A leucine on a surface loop marks this site on an RNA ligase family protein from Mesorhizobium, lying against two heavy-chain loops of the starting antibody Fv. All structures and binding effects here were computed, not measured.

Target: MSKRAKVNGGRLEFIPPQIPTPVERLPEDEGWVHEANLDGYRTQLIINNGAVRLYSKNGRDWTTKYWPIALAVDLPCRTAILDGEVIVPGEQGAPDCPALEAAIWNEPSRLVFVAFDILHLDGRDLASLPLLQRKHALWQLIEPGLGKIQYSEHFQGSALAIFRTGGKMGLEGIISKRADSRYRSGPSETWLKAKYFEEADF

Starting design: VH: QVQLQQPGTELVNPGASLKMSCKTSGYTFTNYVMHWVKQTPGQGLEWIGAIIVYTGRTSYSQKFKGKATLTTDTSSSTAYMQLSSLTSEDSAVYYCARQRRRSFKYWGQGTSVTVSS VL: QIVLTQSPSSLAVSVGEKVTLSCKSSQSLFLLFALKNSLAWYQQKSGRSPKLLLHWASTRESGVPDRFTGSGSGTDFTLTISSVKAEDLAVYYCQQSYDNTITFGGGTKLEIK

Predicted structure:
């Protein structure tokens, strides 16, 4: 029983992440929204009364490695738990993230945290809310900030149309999420992913 | 209802410093980023920098580092920009603009600065 | 250091004509995490502050007439006015917000014959 305790009722501990399920075909119906698959390092950012910590998907504390992101946190909240990925802008899509690993060691000022979910805000547990309500709260929180904390947009409509447009610009995959789903740790049927290479195999 | 009020005209001597104000109303001042933009007649718009009111953190265009200093007074909901060591090249209209979705929906009316040569 | 180049620098058209204004960026403005281009368009009438017309390259601000449309992606962007009115006399600017810095294009002056 040594898995990290889940956040229930607003406590500020690491929450094991929700894991998208790989699929060959993304859903087309209106109950889904779509986000870019960023192929970075899954990261949980925790703000606790001025203290900022960044955790890997396994709950390891990576705050020192991500120090430029930690210093750049300037959001209008006392406490928050953000779910997202650390990336190097313009370097997505490579297997094993070699540019990201090199930047972590040599150029951490290039790192950006891209948030796509929020699990806690100022004493409120948000994980039980529908995804779109969580993303709306996240957007409102991030918009007043600058720079290294970015918001991952979501889109309705055809995932294939998004692939065609994004593929010309280097998009490597899409995460489709049930718009009304709650956040739940572990493997998920409400978060689905497809990679461009898998979909376009010849 | 969002308003950004700036003084209309400033006439200043070369070498002096000038601190100009942008008084805000109609929104929660500390929840937004304030930007400053220079417009030279016939030259268009140049971004000077930004201040995150909540934290006081600033970011400047490289051209304006050492020239401009951005501050706020949250008790009066007012943003300030100070320009140092004025020259005739600093004669311009200066706007404050509030960020929304990484663009500027709300602008002050601008302060016209003339540095007498 | 992202440079935006607008063309033409000026043009004169008659009321009712279609106008196309160009903005070219020195690098792609496409944000993968937003699936959108970080570009805005402004209209500035003489003696007034700039007015935001479009953000995300093509998303019209509330209250902006339908005749204003934005298109393009990556490095090449276009503002189109489908049927110019006399009140559209202005300078039009593009602006990027791809990184922590902001740059504007040099502007296009639209005159009415």
């Amino acid at each position: 029983m040594s898995k990290r305790a889940k956040v229930n009722g607003g406590r500020l501990e690491f929450i094991p992440p929700q894991i998208p399920t790989p699929v060959e075909r993304l859903p087309e119906d209106e109950g889904w929204v779509h986000e870019a698959n960023l192929d970075g390092y899954r990261t949980q950012l925790i703000i606790n009364n001025g203290a900022v910590r960044l955790y890997s998907k396994n709950g390891r504390d990576w705050t020192t490695k991500y120090w430029p992101i930690a210093l750049a946190v300037d959001l209008p909240c006392r406490t928050a738990i953000l779910d997202g990925e650390v990336i190097v802008p313009g370097e997505q899509g490579a297997p094993d993230c070699p540019a990201l690993e090199a930047a972590i060691w040599n150029e951490p000022s290039r790192l950006v945290f891209v948030a796509f979910d929020i699990l806690h805000l100022d004493g409120r547990d948000l994980a039980s809310l529908p995804l779109l309500q969580r993303k709306h709260a996240l957007w409102q929180l991030i918009e007043p900030g600058l720079g290294k904390i970015q918001y991952s947009e979501h889109f309705q409509g055809s995932a294939l149309a998004i692939f065609r447009t994004g593929g010309k610009m280097g998009l490597e995959g899409i995460i489709s999420k049930r718009a009304d789903s709650r956040y739940r740790s572990g493997p998920s049927e409400t978060w689905l992913k497809a990679k461009y290479f898998e979909e376009a195999d010849f | 209802q969002v308003q950004l009020q700036q003084p209309g005209t400033e006439l200043v001597n070369p070498g002096a410093s000038l601190k100009m104000s942008c008084k805000t109303s109609g929104y929660t001042f500390t929840n937004y980023v304030m930007h400053w933009v220079k417009q030279t007649p016939g030259q268009g718009l140049e971004w000077i920098g930004a201040i995150i009111v909540y934290t006081g953190r600033t970011s400047y265009s490289q051209k304006f580092k050492g020239k401009a200093t951005l501050t706020t007074d949250t008790s009066s909901s007012t943003a300030y920009m100070q320009l140092s060591s004025l020259t005739s090249e600093d004669s311009a209209v200066y706007y404050c603009a509030r960020q929304r979705r990484r663009s500027f929906k709300y602008w002050g009316q601008g302060t016209s600065v003339t540095v007498s040569s | 250091q992202i440079v935006l180049t607008q063309s033409p620098s000026s043009l004169a058209v008659s009321v009712g004509e279609k106008v196309t204004l160009s903005c070219k960026s020195s690098q792609s403005l496409f944000l993968l995490f937003a699936l959108k281009n970080s570009l805005a368009w402004y209209q500035q009438k003489s003696g007034r502050s700039p007015k935001l017309l479009l953000h995300w390259a093509s998303t019209r601000e509330s209250g902006v007439p339908d005749r204003f449309t934005g298109s393009g992606s990556g490095t090449d962007f276009t503002l189109t006015i489908s049927s110019v009115k006399a009140e559209d006399l202005a300078v039009y600017y593009c602006q990027q917000s791809y990184d922590n810095t902001i740059t504007f294009g040099g502007g296009t002056k639209l005159e009415i014959k």

Antibody residues carry H: or L: and are numbered sequentially along each chain, while target residues have no prefix. That leucine, Leu146, met CDR-H1 and CDR-H2. CDR-H2 also covered Asp74 to Pro76, CDR-H3 reached Trp139 and Glu143, and CDR-L1 lay across a largely hydrophobic patch including Leu38, Val114, Phe155 and Leu171.

The first trial combined H:Ile52→Met and H:Gln99→Lys. The isoleucine had rested on Asp74 and Leu146, and the glutamine had hydrogen-bonded to the Glu143 backbone. Following these edits, the binder was predicted to bind more tightly, and it became the current lead. H:Met52 touched Asp74 and Pro76, while H:Lys99 only grazed Glu143. H:Tyr54 traded Leu75 for Cys77, and H:Arg57 bonded to the Val73 backbone. Flexible methionine may have fitted this loop better, though neither edit was tested alone.

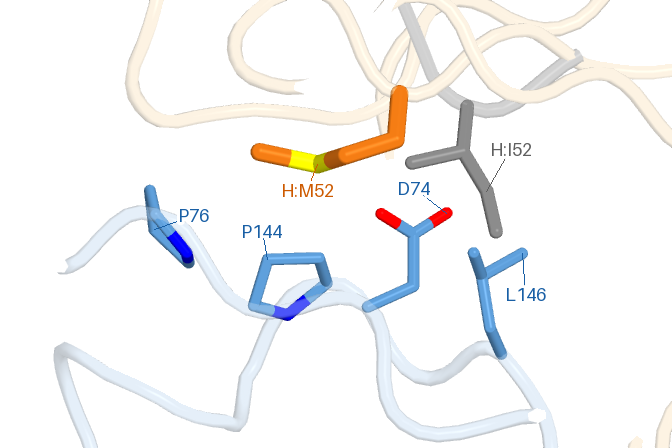
H:Ile52→Met near Asp74, Pro76 and Leu146, with the old side chain gray, the new one orange and target residues blue. These views use one predicted model apiece and draw its polar contacts as dashes; the description keeps to bonds found in a majority of the models.

Trial 2, H:Tyr54→Asn, replaced a ring lying against Pro76 and Cys77. Predicted affinity fell sharply. The asparagine hardly reached Leu75 and Pro76, and although H:Met52 picked up Leu146 and H:Arg57 formed a salt bridge with Asp74, these did not compensate. A small polar side chain probably could not replace an aromatic face against proline.

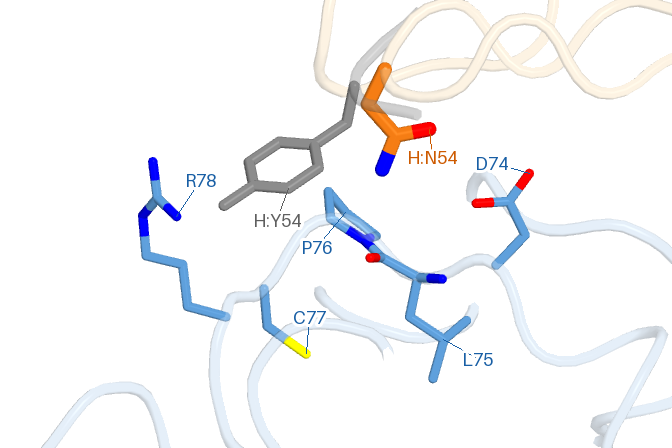
H:Tyr54→Asn beside the target's Asp74 to Arg78 stretch.

Trial 3 paired H:Arg100→Phe, at a residue just brushing Glu143, with L:Phe30→Leu, at one resting on Met169. The variant's computed affinity decreased greatly, and no reliable pose emerged. Losing a favorable pairing of ring and methionine may have mattered, but either edit could have been responsible.

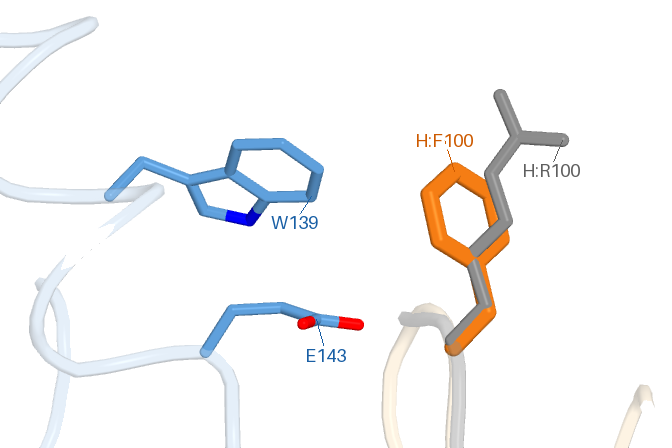
H:Arg100→Phe near Trp139 and Glu143, overlaid on the earlier design's pose.

Next came H:Tyr32→Trp and L:Ala34→Trp. The tyrosine had skimmed Glu143 and Pro144, and the alanine had sat against Glu153. This binder was expected to bind far less tightly, and its placement was uncertain. An indole may have been too bulky at one site or both.

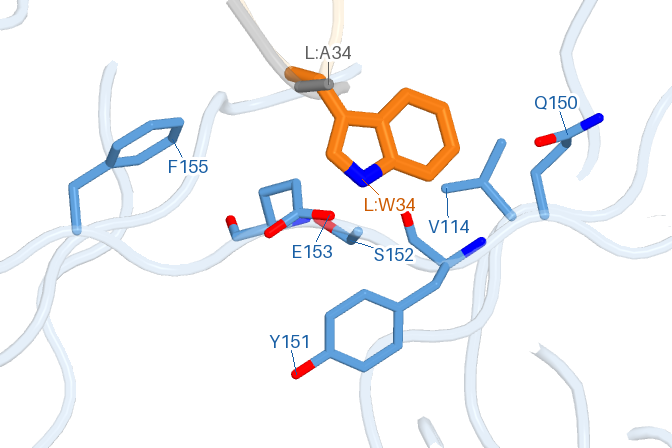
L:Ala34→Trp near Gln150, Glu153 and Phe155, overlaid on the earlier design's pose.

Trial 5 made H:Thr55→Val and L:Phe33→Val. The threonine had touched and hydrogen-bonded to Asp74. The phenylalanine had nestled against Leu38, Val114 and Gln150, its backbone bonded to that of Glu153. Modelled affinity dropped steeply, with no dependable pose. Valine has neither threonine's hydroxyl nor phenylalanine's reach, so both changes plausibly cost something.

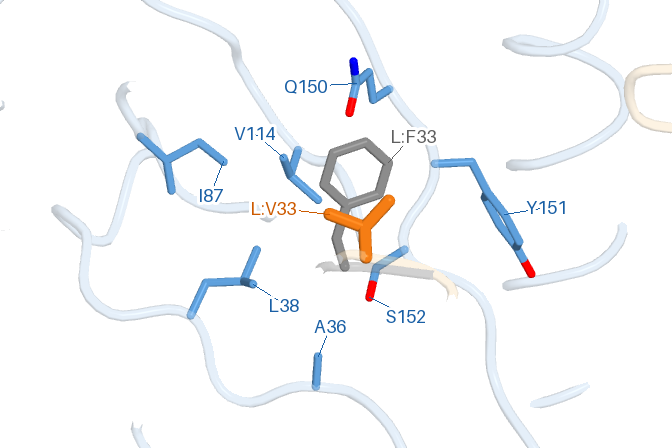
L:Phe33→Val among Leu38, Ile87, Val114 and Gln150.

Trial 6 was H:Val33→Ala, at a side chain touching Leu146. The variant's predicted affinity increased, making it the current lead. H:Ala33 formed a backbone-to-backbone hydrogen bond with Pro144, and H:Met52 gained Leu146, though H:Arg57 lost its bond to Val73. Trimming the branched side chain probably let the two backbones approach.

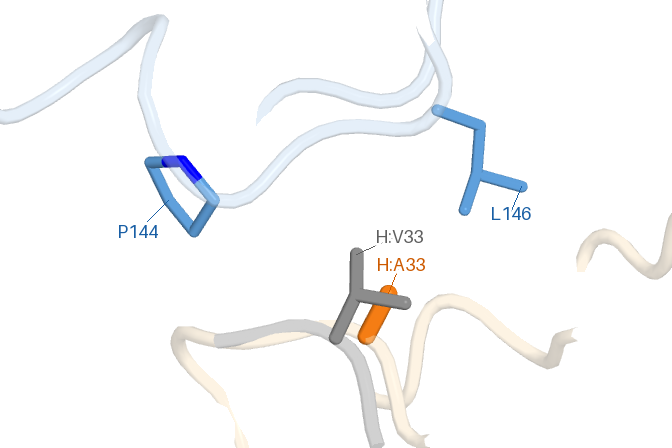
H:Val33→Ala beside Pro144 and Leu146.

Trial 7 joined H:Tyr54→Phe, at the ring on Pro76 and Cys77, with H:Ser59→Val, on the fringe of Leu146. With these edits, the binder was predicted to bind less tightly. H:Phe54 kept the same partners, H:Val59 remained marginal, and H:Ala50 gained Leu146. The contacts did not explain the decline, and the missing hydroxyl was only one suspect.

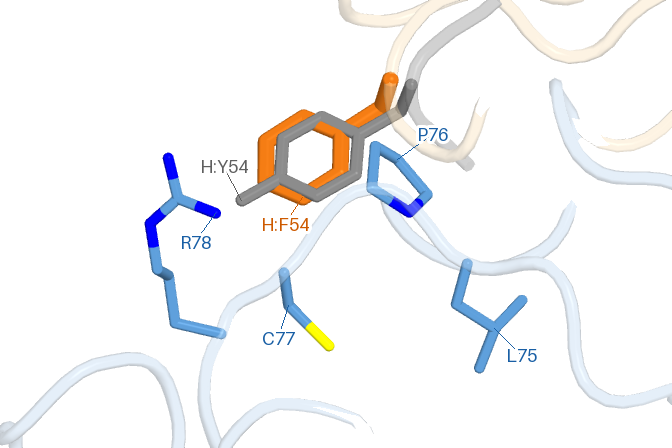
H:Tyr54→Phe beside Leu75, Pro76, Cys77 and Arg78.

In trial 8, H:Tyr54→His and L:Phe33→Lys changed the ring on Pro76 and Cys77 and the ring against Leu38, Val114 and Gln150. Expected affinity decreased markedly, and the model could not settle on a pose. A charge among leucine and valine side chains was probably costly, and histidine may also have covered the proline poorly.

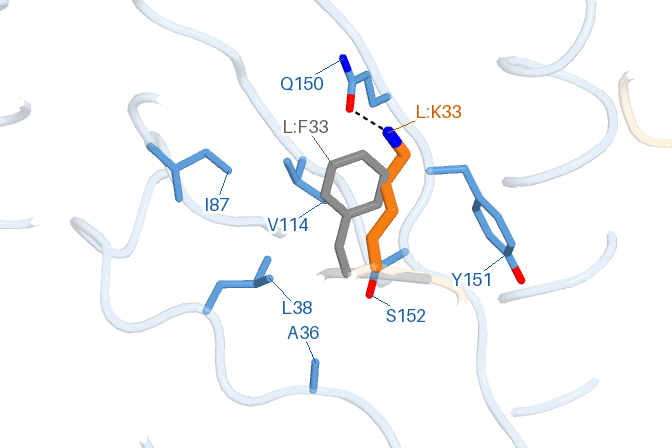
L:Phe33→Lys among Leu38, Ile87, Val114 and Gln150.

Trial 9 introduced H:Arg102→Asn and L:Leu35→Gly. The arginine had hydrogen-bonded to Gln150, and the leucine had lain against Phe155 and Ile162. This variant's computed affinity was far lower, without a trustworthy pose. Asparagine may have been too short to reach Gln150, while glycine would have uncovered hydrophobic surface and loosened the loop.

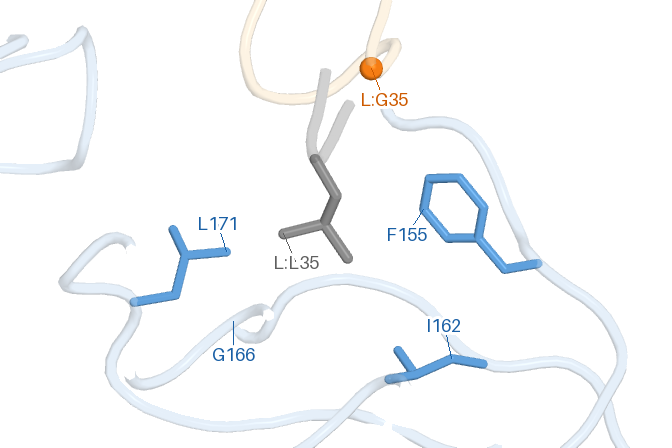
L:Leu35→Gly near Phe155, Ile162 and Leu171.

Trial 10, L:Phe33→Trp, enlarged the ring that met Leu38, Val114 and Gln150. The binder was predicted to bind about as tightly as the current lead, which stayed in place. Tryptophan retained those contacts and the Glu153 backbone bond, added Ile87, Pro89 and Ser152, and hydrogen-bonded to Gln150. H:Tyr54 also bonded to the Arg78 backbone. The pocket evidently had room, but the extra contacts brought no clear benefit.

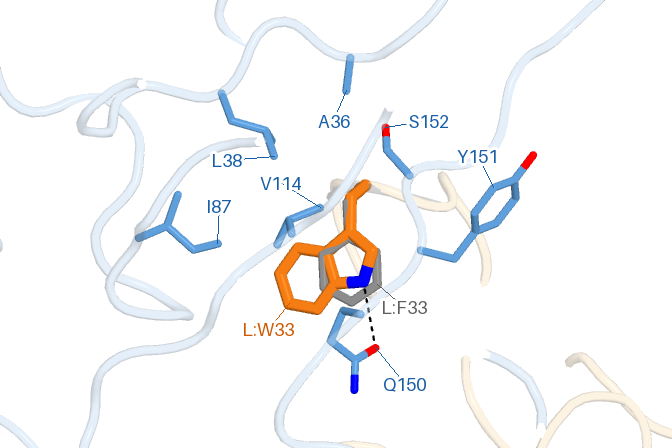
L:Phe33→Trp among Leu38, Ile87, Val114, Gln150 and Ser152.

Trial 11 combined H:Tyr32→Ser and H:Tyr54→Asp, replacing one ring now against Pro144 and another against Pro76 and Cys77. Modelled affinity decreased. The serine only skimmed Pro144, the aspartate kept Pro76 alone, and H:Ala33 lost its backbone bond, although H:Ala50 gained Leu146. Reduced cover over both prolines was a likely cause.

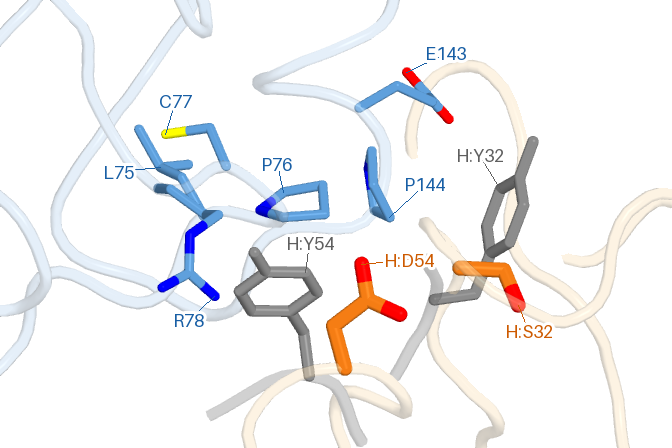
H:Tyr54→Asp and H:Tyr32→Ser near Pro76, Cys77, Glu143 and Pro144.

Trial 12 made H:Ala33→Leu, at the residue bonded to the Pro144 backbone, and L:Leu35→Tyr, at the one against Phe155 and Ile162. The variant's predicted affinity fell a long way. H:Leu33 touched Pro144 without the hydrogen bond, while L:Tyr35 kept the leucine's partners. Leu146 lost H:Met52 and gained H:Arg102. Bulk at H:33 probably held the backbones apart, as valine seemed to, though the tyrosine may have shared the blame.

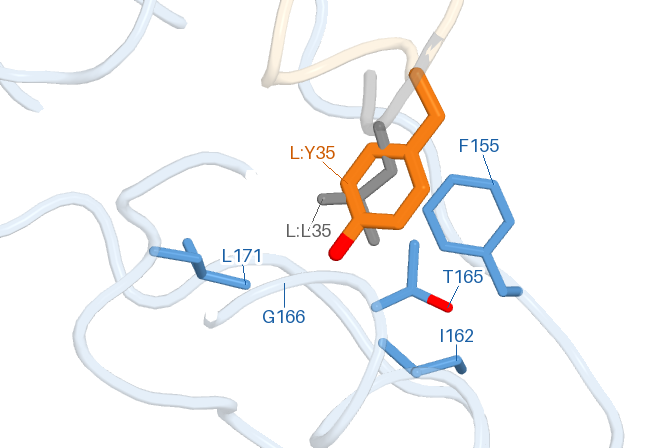
L:Leu35→Tyr near Phe155, Ile162, Thr165 and Leu171.

In trial 13, H:Asn31→Ser altered a residue at the margins of Pro76 and Pro144, and L:Leu32→Val one resting on Leu171. Binding was expected to be about as tight as before, so neither edit was kept. The serine stayed peripheral. The valine held Leu171 and added Leu38, Ala94 and Pro95, but L:Phe33 lost Leu38, suggesting that contact had partly been redistributed.

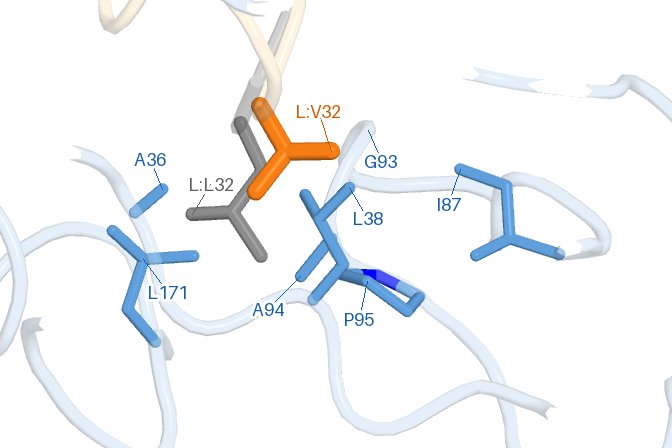
L:Leu32→Val near Leu38, Ala94, Pro95 and Leu171.

Trial 14, H:Asn31→Phe, put a ring where asparagine had only grazed Pro76 and Pro144. Computed affinity stayed roughly level, and the current lead stood. The phenylalanine did settle against Pro76, but this position probably lay too near the rim to matter much.

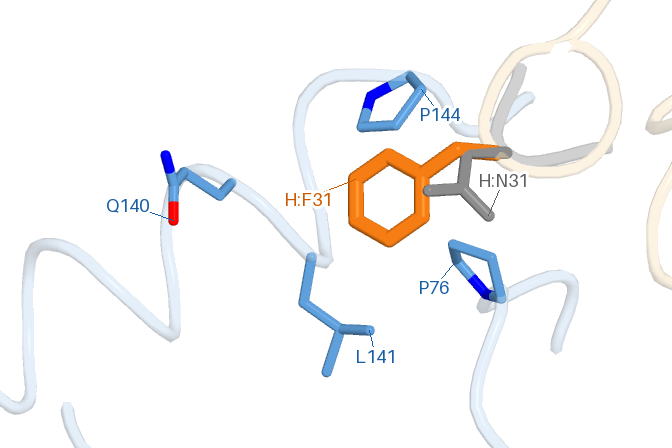
H:Asn31→Phe near Pro76, Gln140, Leu141 and Pro144.

Trial 15 paired H:Arg100→Tyr with L:Asn100→Glu, at residues in faint contact with Glu143 and Leu146, respectively. The variant's predicted affinity increased, and it became the current lead. H:Tyr100 lay against Trp139 and L:Glu100 against Leu146, while H:Arg57 gained Leu146 and a hydrogen bond to the Ala72 backbone. Aromatic contact and glutamate's longer reach may each have helped, although phenylalanine at H:100 had belonged to a much poorer pair in trial 3.

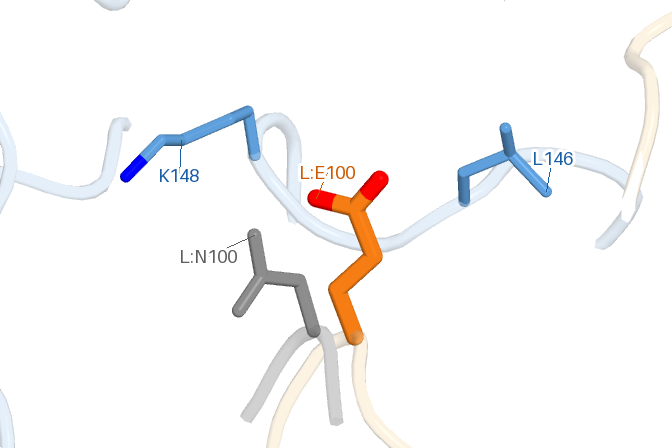
L:Asn100→Glu beside Leu146 and Lys148.

Trial 16 combined the reversal H:Tyr100→Arg, at the ring on Trp139, with L:Leu32→Ile, at a residue touching Gly170 and Leu171. This binder was predicted to bind about as tightly as the current lead and did not replace it. The arginine only brushed Trp139 and Glu143, H:Arg57 lost its Ala72 bond, and the isoleucine met Ala94, Pro95 and Leu171. Either the tyrosine had contributed little or the isoleucine offset its loss.

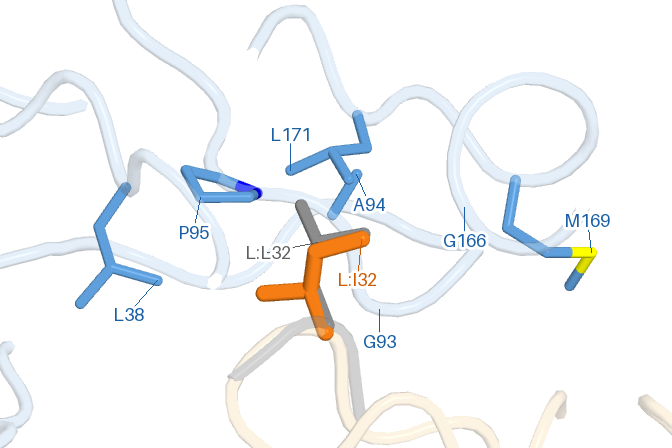
L:Leu32→Ile near Ala94, Pro95, Met169 and Leu171.

The best design overall came from trial 15 and carried H:Val33→Ala, H:Ile52→Met, H:Gln99→Lys, H:Arg100→Tyr and L:Asn100→Glu. It was predicted to bind far more tightly than the starting design, with a confidently modelled interface.

Final design: VH: QVQLQQPGTELVNPGASLKMSCKTSGYTFTNYAMHWVKQTPGQGLEWIGAIMVYTGRTSYSQKFKGKATLTTDTSSSTAYMQLSSLTSEDSAVYYCARKYRRSFKYWGQGTSVTVSS VL: QIVLTQSPSSLAVSVGEKVTLSCKSSQSLFLLFALKNSLAWYQQKSGRSPKLLLHWASTRESGVPDRFTGSGSGTDFTLTISSVKAEDLAVYYCQQSYDETITFGGGTKLEIK

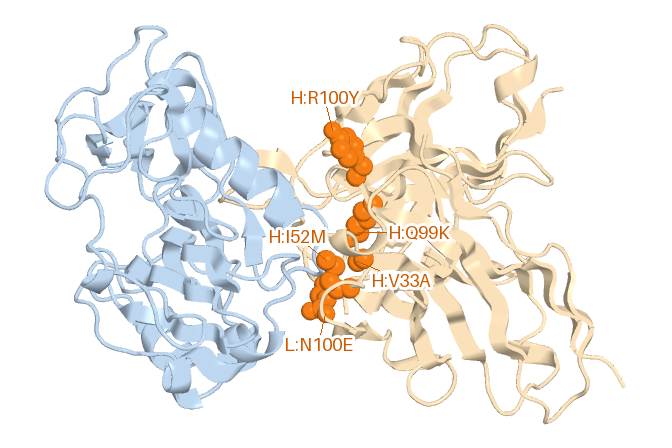
The final complex, with the target pale blue, the binder pale orange and side chains that differ from the start as orange spheres.

On the heavy chain, the predictions favored a small residue at H:33, allowing a backbone bond to Pro144, and tyrosine at H:54 over Pro76 and Cys77. Around Leu146 they favored a design with methionine at H:52, arginine at H:57 and glutamate at L:100, though none was tested singly. H:Arg57 also paired with Asp74, H:Tyr32 covered Pro144, and H:Arg101 and H:Arg102 bonded to Glu143 and Gln150. H:Tyr100 against Trp139 was of less certain value.

On the light chain, they favored a hydrophobic CDR-L1: phenylalanine or tryptophan at L:33 against Leu38 and Val114, leucine at L:35 against Phe155 and Ile162, and phenylalanine at L:30 by Met169. L:32 appeared to accept several aliphatic side chains, and H:31 was permissive.

The predictions argued most directly against asparagine at H:54. Paired edits also cautioned against other replacements there, bulk at H:33 or L:34, valine or lysine at L:33, and glycine or tyrosine at L:35. Extra contacts alone did not reliably improve predicted binding.